Client: The target is a putative quinol monooxygenase, with this sequence: MEKSAINTTKTLLASFSAKDEKSSIELKNALNYLADLSKNEEGIIRYEVFRSDNNQLEYFVLETWSGEWALEKHLTQSHVLEFVQHCKLMLAAPFTIMPLSMPFKADWINPLLTHGIGLN

The starting minibinder is: MRVKVRIHNVEFLGGNTVEAIAHVRRKSDGNIFFLWVERKNGRLTVVYAPENTPEERKDIPALAREKLAEAVREKKAALQ

This is the structural model for those sequences.
């Protein structure tokens, strides 16, 4: 890994499969609410919600946290635990989380993806 | 063991049934899973994510049973 700040960030892709169309609508609303609250958490860097164009039942959240501490704190917040409980009613199976890393050296990292340093 | 387990969202259902969420972290790569667990009449059932390896599936029930028992005791104490 590169500098200590880059080495400590945590990027995740969460994947959600709704049971049916009614549950998909509920999931969309639940994810919107979750995202609104999560964007206010200490250590948040990125929290973006997506829905598959190919399958209206599939949702994804791309999230980046400043460190393991922020992610651990996030995963125990009441709004997260309430969402996780709600997921049992909406999803066909437990959602999954995939940890991600940048495969490139920092010296040419896309400025838009990491430019939070310069875009203020 | 190959995973770390915490229990969240303990719910008491009728018929000696407890449901909860298992927050599981895989030690090899740090991957995280929120799995559905149920204990009914002493029998534990886990709904796994597809990415869970056979070895993890052997480890998870014992850890989840232990952590669920702890979480149940804590929740019952808090209801006093």
């Amino acid at each position: 890994m590169e500098k200590s700040a880059i080495n400590t960030t945590k990027t995740l892709l969460a994947s959600f499969s709704a049971k049916d169309e009614k549950s998909s609508i509920e999931l969309k609303n639940a994810l919107n609410y979750l995202a609104d609250l999560s964007k206010n958490e200490e250590g948040i860097i990125r929290y973006e919600v997506f829905r598959s164009d190919n399958n209206q039942l599939e949702y994804f959240v791309l999230e980046t946290w400043s460190g393991e501490w922020a992610l651990e704190k996030h995963l125990t917040q009441s709004h997260v635990l309430e969402f996780v409980q709600h997921c049992k009613l909406m999803l066909a199976a437990p959602f999954t989380i995939m940890p991600l890393s940048m495969p490139f050296k920092a010296d040419w990292i896309n400025p838009l993806l990491t430019h939070g340093i310069g875009l203020n | 063991m190959r995973v770390k387990v915490r229990i969240h969202n303990v719910e008491f259902l009728g018929g000696n049934t407890v449901e909860a969420i298992a927050h599981v972290r895989r030690k090899s790569d740090g991957n995280i899973f929120f799995l559905w667990v149920e204990r009914k009449n002493g029998r534990l059932t886990v709904v796994y994510a597809p990415e869970n390896t056979p070895e993890e599936r052997k480890d998870i029930p014992a850890l989840a049973r232990e952590k669920l028992a702890e979480a149940v005791r804590e929740k019952k104490a808090a209801l006093q």

Consultant: Every structure and binding effect here is computed rather than measured.

Client: What does the first trial, A20V in the binder's third strand, do?

Consultant: Predicted binding is reduced. Neither alanine nor valine makes a lasting contact with the target, but binder I32 loses its packing against target I97. The bulkier side chain may disturb the sheet indirectly.

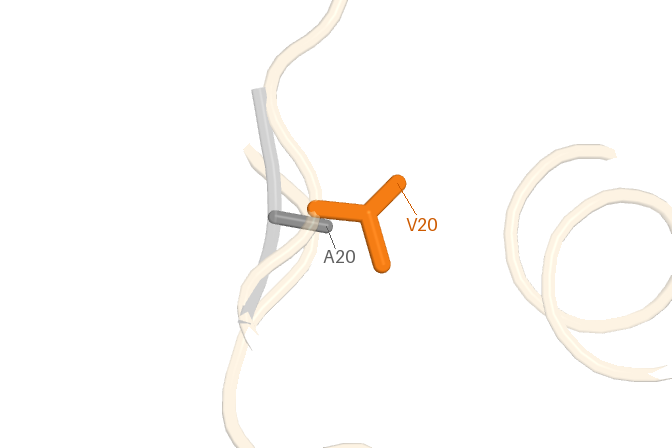
A20V with the old binder overlaid on the new pose, the old side chain gray and the new orange; target residues, blue in close-ups, are too distant to appear. Here and below, any dashes link polar atoms that lie close in one sampled model; the description keeps to bonds found in a majority of the models.

Client: And going smaller, with A20G?

Consultant: It also ranks lower. Glycine makes no steady contact either, so the interface offers no explanation. Since both larger and smaller residues fare worse, alanine may simply suit the binder's fold. A20 stays.

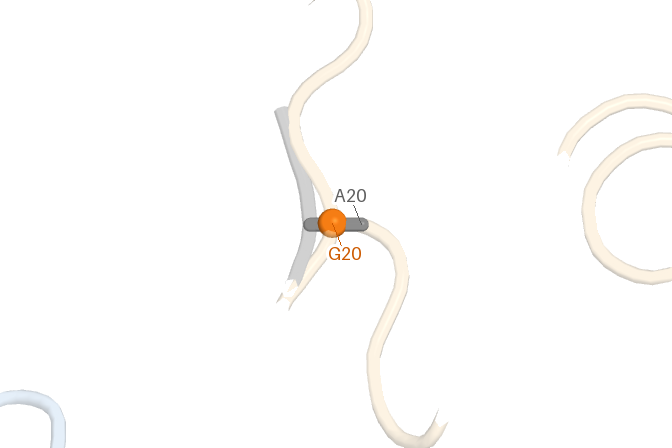
A20G, with the old binder overlaid on the new pose and no target residue nearby.

Client: What about H8Y, E19I and I21Q together?

Consultant: This is expected to be a much weaker binder. In the parent sequence, H8 rests against target T76 and L81, E19 forms a salt bridge with target K88, and I21 covers target V84. The variant cannot be placed reliably. Removing a charge pair and making a hydrophobic contact polar could both hurt, but the trial does not separate the changes.

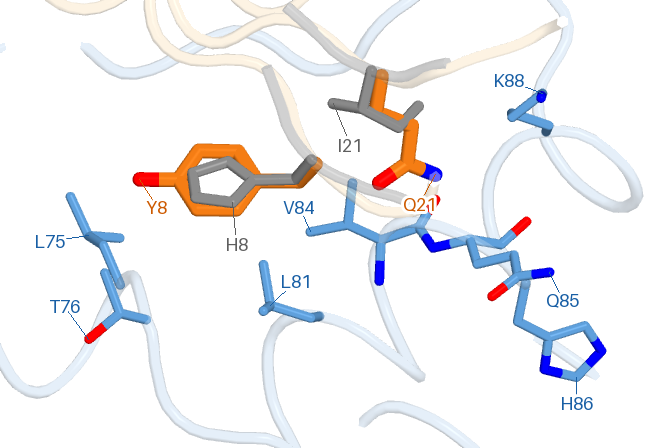
I21Q and H8Y overlaid on the earlier pose, with target L75, T76, L81, V84, Q85, H86 and K88.

Client: How do V47T, Y48R and E51Q fare, in the fifth strand and following loop?

Consultant: The variant ranks lower. Of the original residues, only Y48 reaches the target, grazing its P94. The new binding position is uncertain, so the cause remains open.

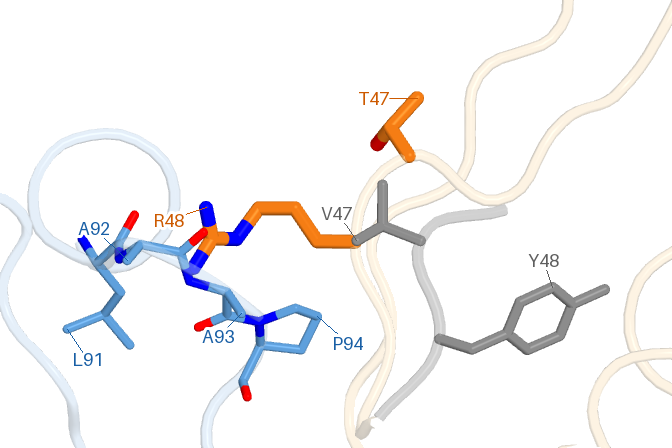
Y48R and V47T overlaid on the earlier pose, with target L91, A92, A93 and P94.

Client: What happens with E19T alone, in the third strand?

Consultant: Predicted binding is reduced. Threonine is short and neutral, and the salt bridge to target K88 disappears. Binder R25 also loses its bridge to target E72, suggesting that these charge pairs help hold the complex together.

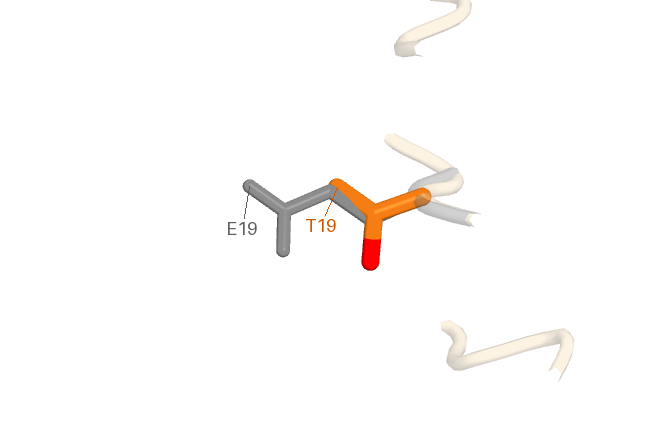
E19T, with the old binder overlaid on the new pose and no target residue nearby.

Client: And F33W, in the fourth strand?

Consultant: Predicted binding is improved, and F33W enters the parent sequence. Neither aromatic ring touches the target consistently at this stage, so direct contacts do not account for the gain.

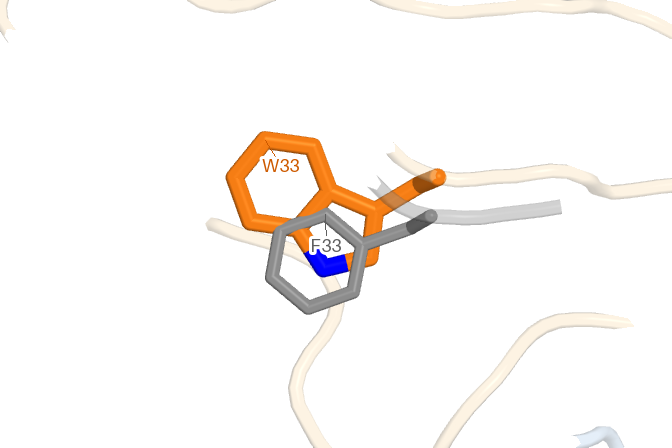
F33W, with no target residue close enough to draw.

Client: Does K4E, a charge reversal in the first strand, matter?

Consultant: Predicted binding is essentially unchanged. Neither residue engages the target steadily here. Binder I32 loses a contact with target L12 at no evident cost, and the parent sequence keeps K4.

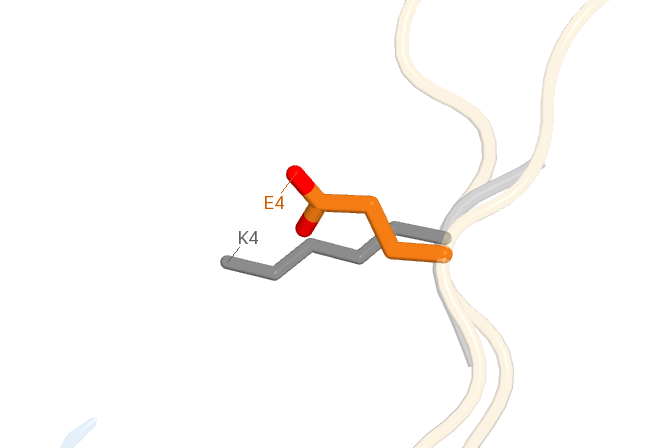
K4E, with no target residue nearby.

Client: What comes of combining E19A, F34I and A49E?

Consultant: The design ranks far lower. Binder F34, in the fourth strand, normally sits against a hydrophobic patch of target L75, V84, F95 and I97, while binder A49 brushes target P94. The variant has no dependable placement. Isoleucine may fill the patch poorly, and alanine cannot pair with target K88, but no single change can be blamed.

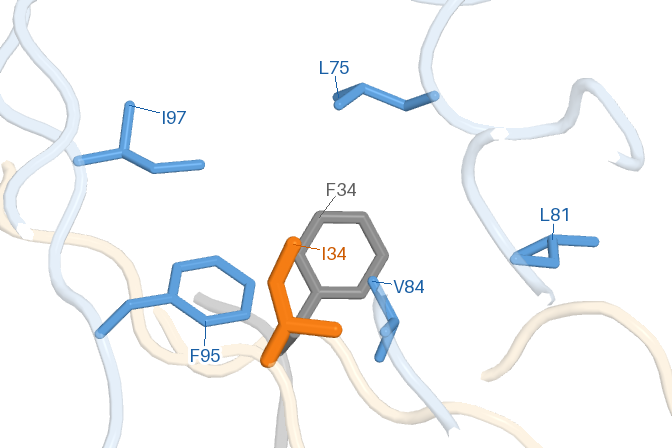
F34I, with target L75, L81, V84, F95 and I97.

Client: How about K67R, in the binder's helix?

Consultant: It ranks about level with the parent sequence and is not kept. The positive charge is preserved, and neither side chain has a steady partner on the target.

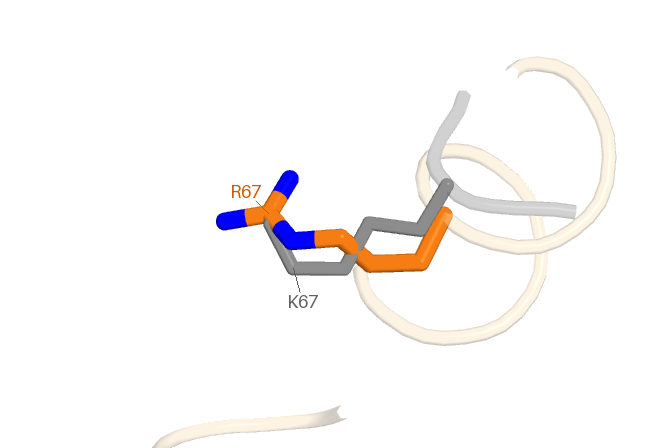
K67R, with no target residue within drawing range.

Client: And N31H, in the fourth strand?

Consultant: A weaker binder is expected. Histidine retains asparagine's packing against target P99 and adds a hydrogen bond to the backbone of target I97. These contacts do not explain the decline, and they show that an extra hydrogen bond need not improve a design.

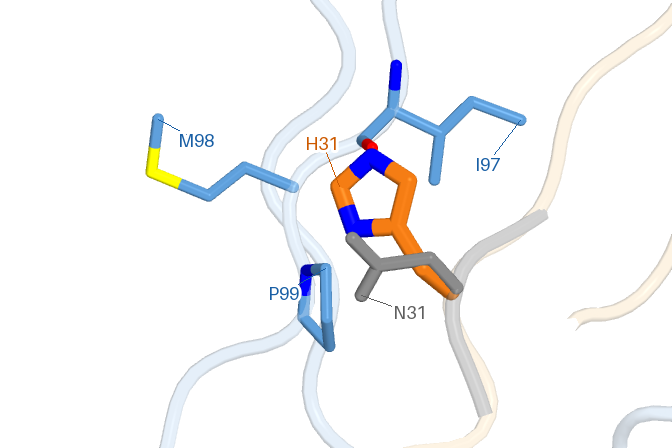
N31H, with target I97, M98 and P99.

Client: What about H23Q in the third strand, with E56D and P61A in the helix?

Consultant: Predicted binding is improved, and all three join the parent sequence. H23 packs against target L75, whereas Q23 only skims target L75 and T76. The helix positions have no steady target contact before or after. Elsewhere, binder K4 gains a salt bridge to target E72, and binder R6 meets target T76. Binder N9 trades its hydrogen bond with the backbone of target L81 for one with Q85. The interface may be settling differently, though no individual change can take the credit.

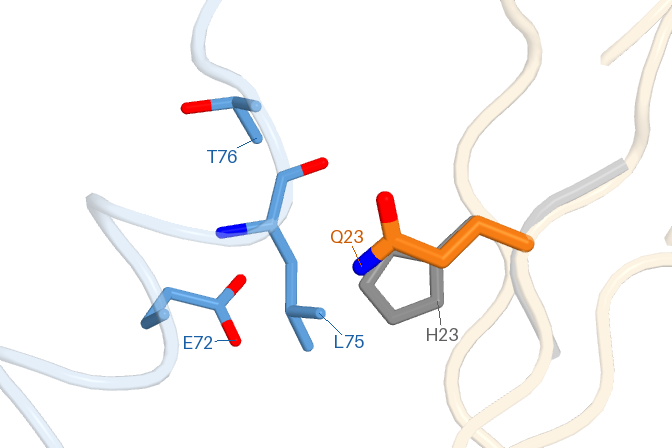
H23Q, with target E72, L75 and T76.

Client: What does E11K do in the second strand?

Consultant: It leaves predicted binding about the same, so E11 stays. Either side chain just grazes the neutral target Q85, which may be why the sign of the charge matters little.

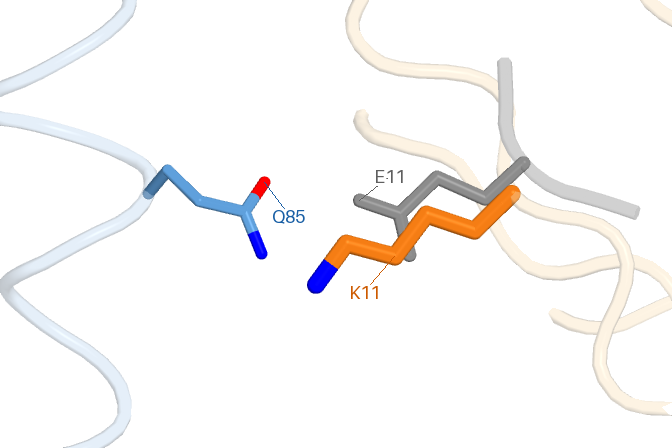
E11K, with target Q85.

Client: And F34N by itself?

Consultant: Predicted binding is sharply reduced. Phenylalanine's ring lies against target L75, V84, F95 and I97, and with asparagine no reliable binding position emerges. This trial isolates position 34 and suggests that a small polar side chain cannot replace the ring on that hydrophobic patch.

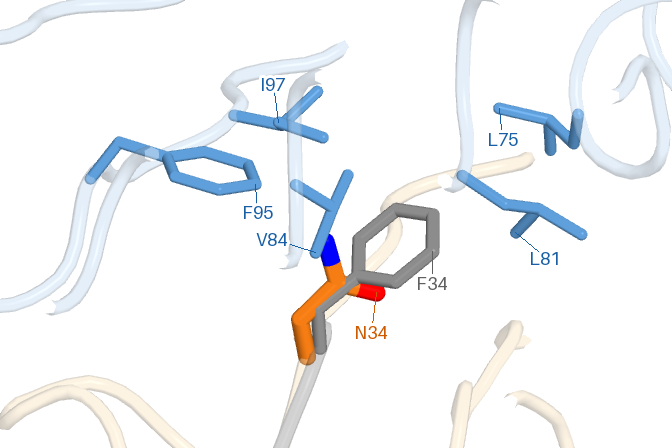
F34N overlaid on the earlier pose, with target L75, L81, V84, F95 and I97.

Client: How does the set N31L, F34M and P50M compare?

Consultant: It is expected to be a far weaker binder. In the parent sequence, N31 meets target P99, F34 occupies the hydrophobic patch, and loop residue P50 leans on target P94 and F95. The variant's contacts are uncertain. Flexible methionine may substitute poorly for a flat ring, which would fit the isoleucine and asparagine results, but the other changes could contribute.

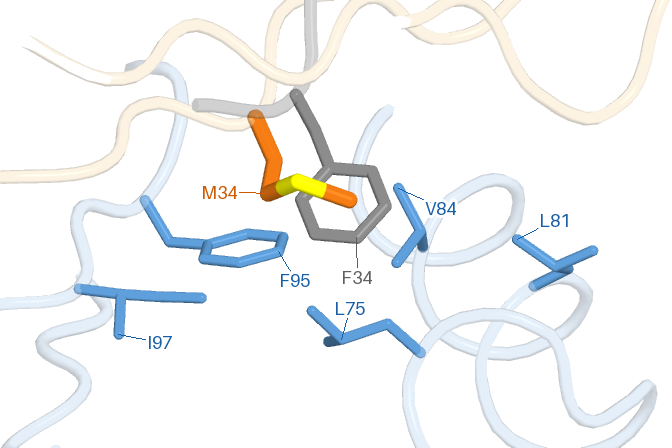
F34M, with target L75, L81, V84, F95 and I97.

Client: What about E19I on its own?

Consultant: It ranks lower. Isoleucine gives up the salt bridge to target K88 and finds no replacement contact, although binder H8 gains packing against target T76. As with threonine, the missing negative charge is the likely cost.

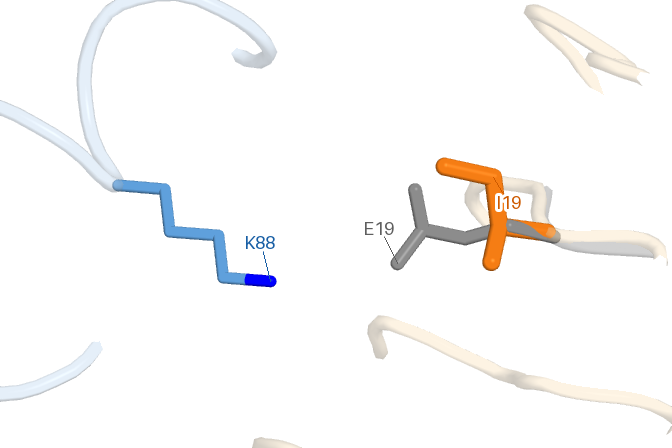
E19I, with target K88.

Client: And P54E, in the binder's helix?

Consultant: Predicted binding is greatly improved, and P54E is carried forward. Neither residue contacts the target steadily, so the effect appears indirect. Binder I32 gains a backbone-to-backbone hydrogen bond with target I97, while binder H8 and N9 gain packing against target T76 and L81, respectively. The links from binder K4, R6 and N9 to target E72, T76 and Q85, respectively, are lost. Replacing a rigid proline may let the binder sit better along the target's strand, though the added charge could also matter.

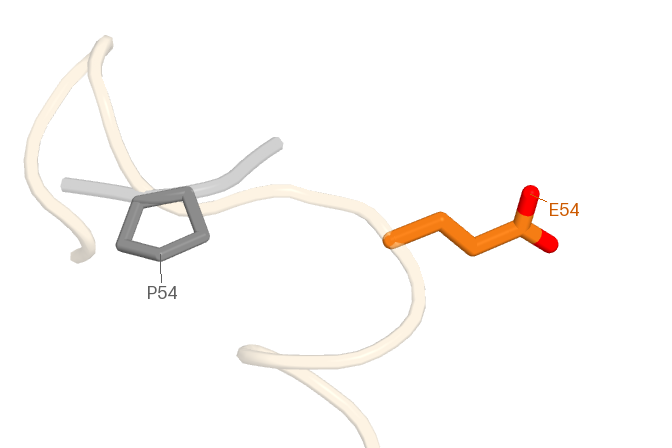
P54E, with the old binder overlaid on the new pose and no target residue nearby.

Client: What does A49R do in the loop after the fifth strand?

Consultant: Predicted binding is roughly unchanged, so A49 remains. Arginine packs against target P94, which alanine only brushes. Binder N9 gains hydrogen bonds to target Q85 and the L81 backbone, and binder I21 reaches target K88. However, binder H8 loses its packing with target T76, as do binder N9 and F34 with target L81. The gains and losses seem to cancel.

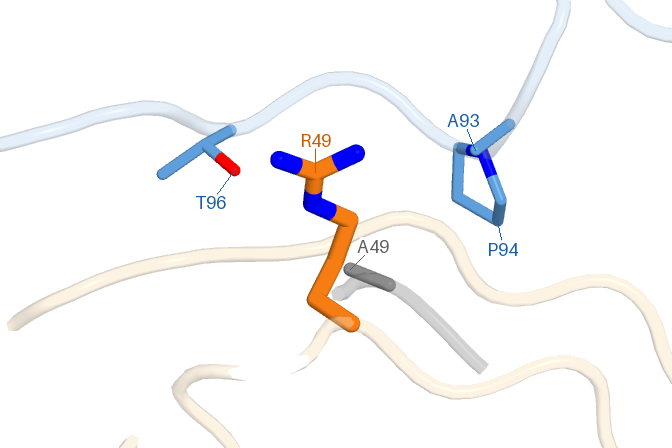
A49R, with target A93, P94 and T96.

Client: Which design is best overall?

Consultant: The one carrying H23Q, F33W, P54E, E56D and P61A. It ranks far higher than the start, and its interface is predicted with confidence. Its sequence is: MRVKVRIHNVEFLGGNTVEAIAQVRRKSDGNIWFLWVERKNGRLTVVYAPENTEEDRKDIAALAREKLAEAVREKKAALQ

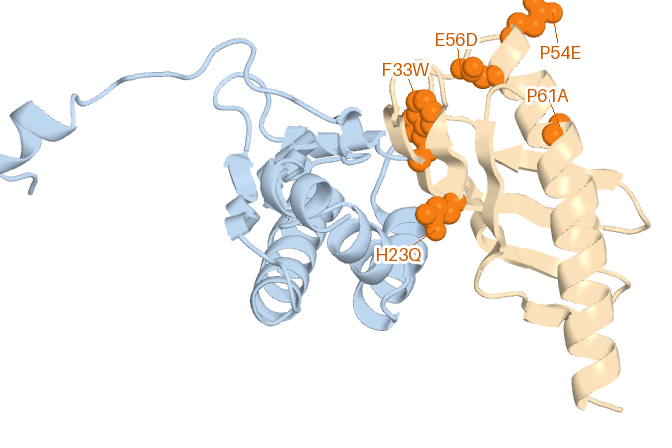
The final complex, with the target pale blue, the binder pale orange and side chains that differ from the start as orange spheres.

Client: So what does this target want from a binder?

Consultant: The predictions favor a hydrophobic center built around an aromatic ring at binder position 34, where phenylalanine meets target L75, L81, V84, F95 and I97. Around it, binder I21 covers target V84, binder I32 and Q23 meet target L75, and binder H8 and N9 meet target L81.

The rest of the fourth strand extends this surface in the final model. Binder I32 pairs its backbone with target I97, and binder W33 now packs against and hydrogen-bonds to target T96. Binder W36 lies against target C87, K88 and P94 and bonds to the V84 backbone.

Along the target's helices, the models favor complementary charges: an acidic residue at binder position 19 for target K88, and a basic one at 25 for target E68 and E72, although no trial tests R25 directly. Away from the interface, they prefer alanine at binder position 20 and glutamate over proline at 54. They disfavor replacing F34, removing the charge of E19, and putting histidine at binder position 31.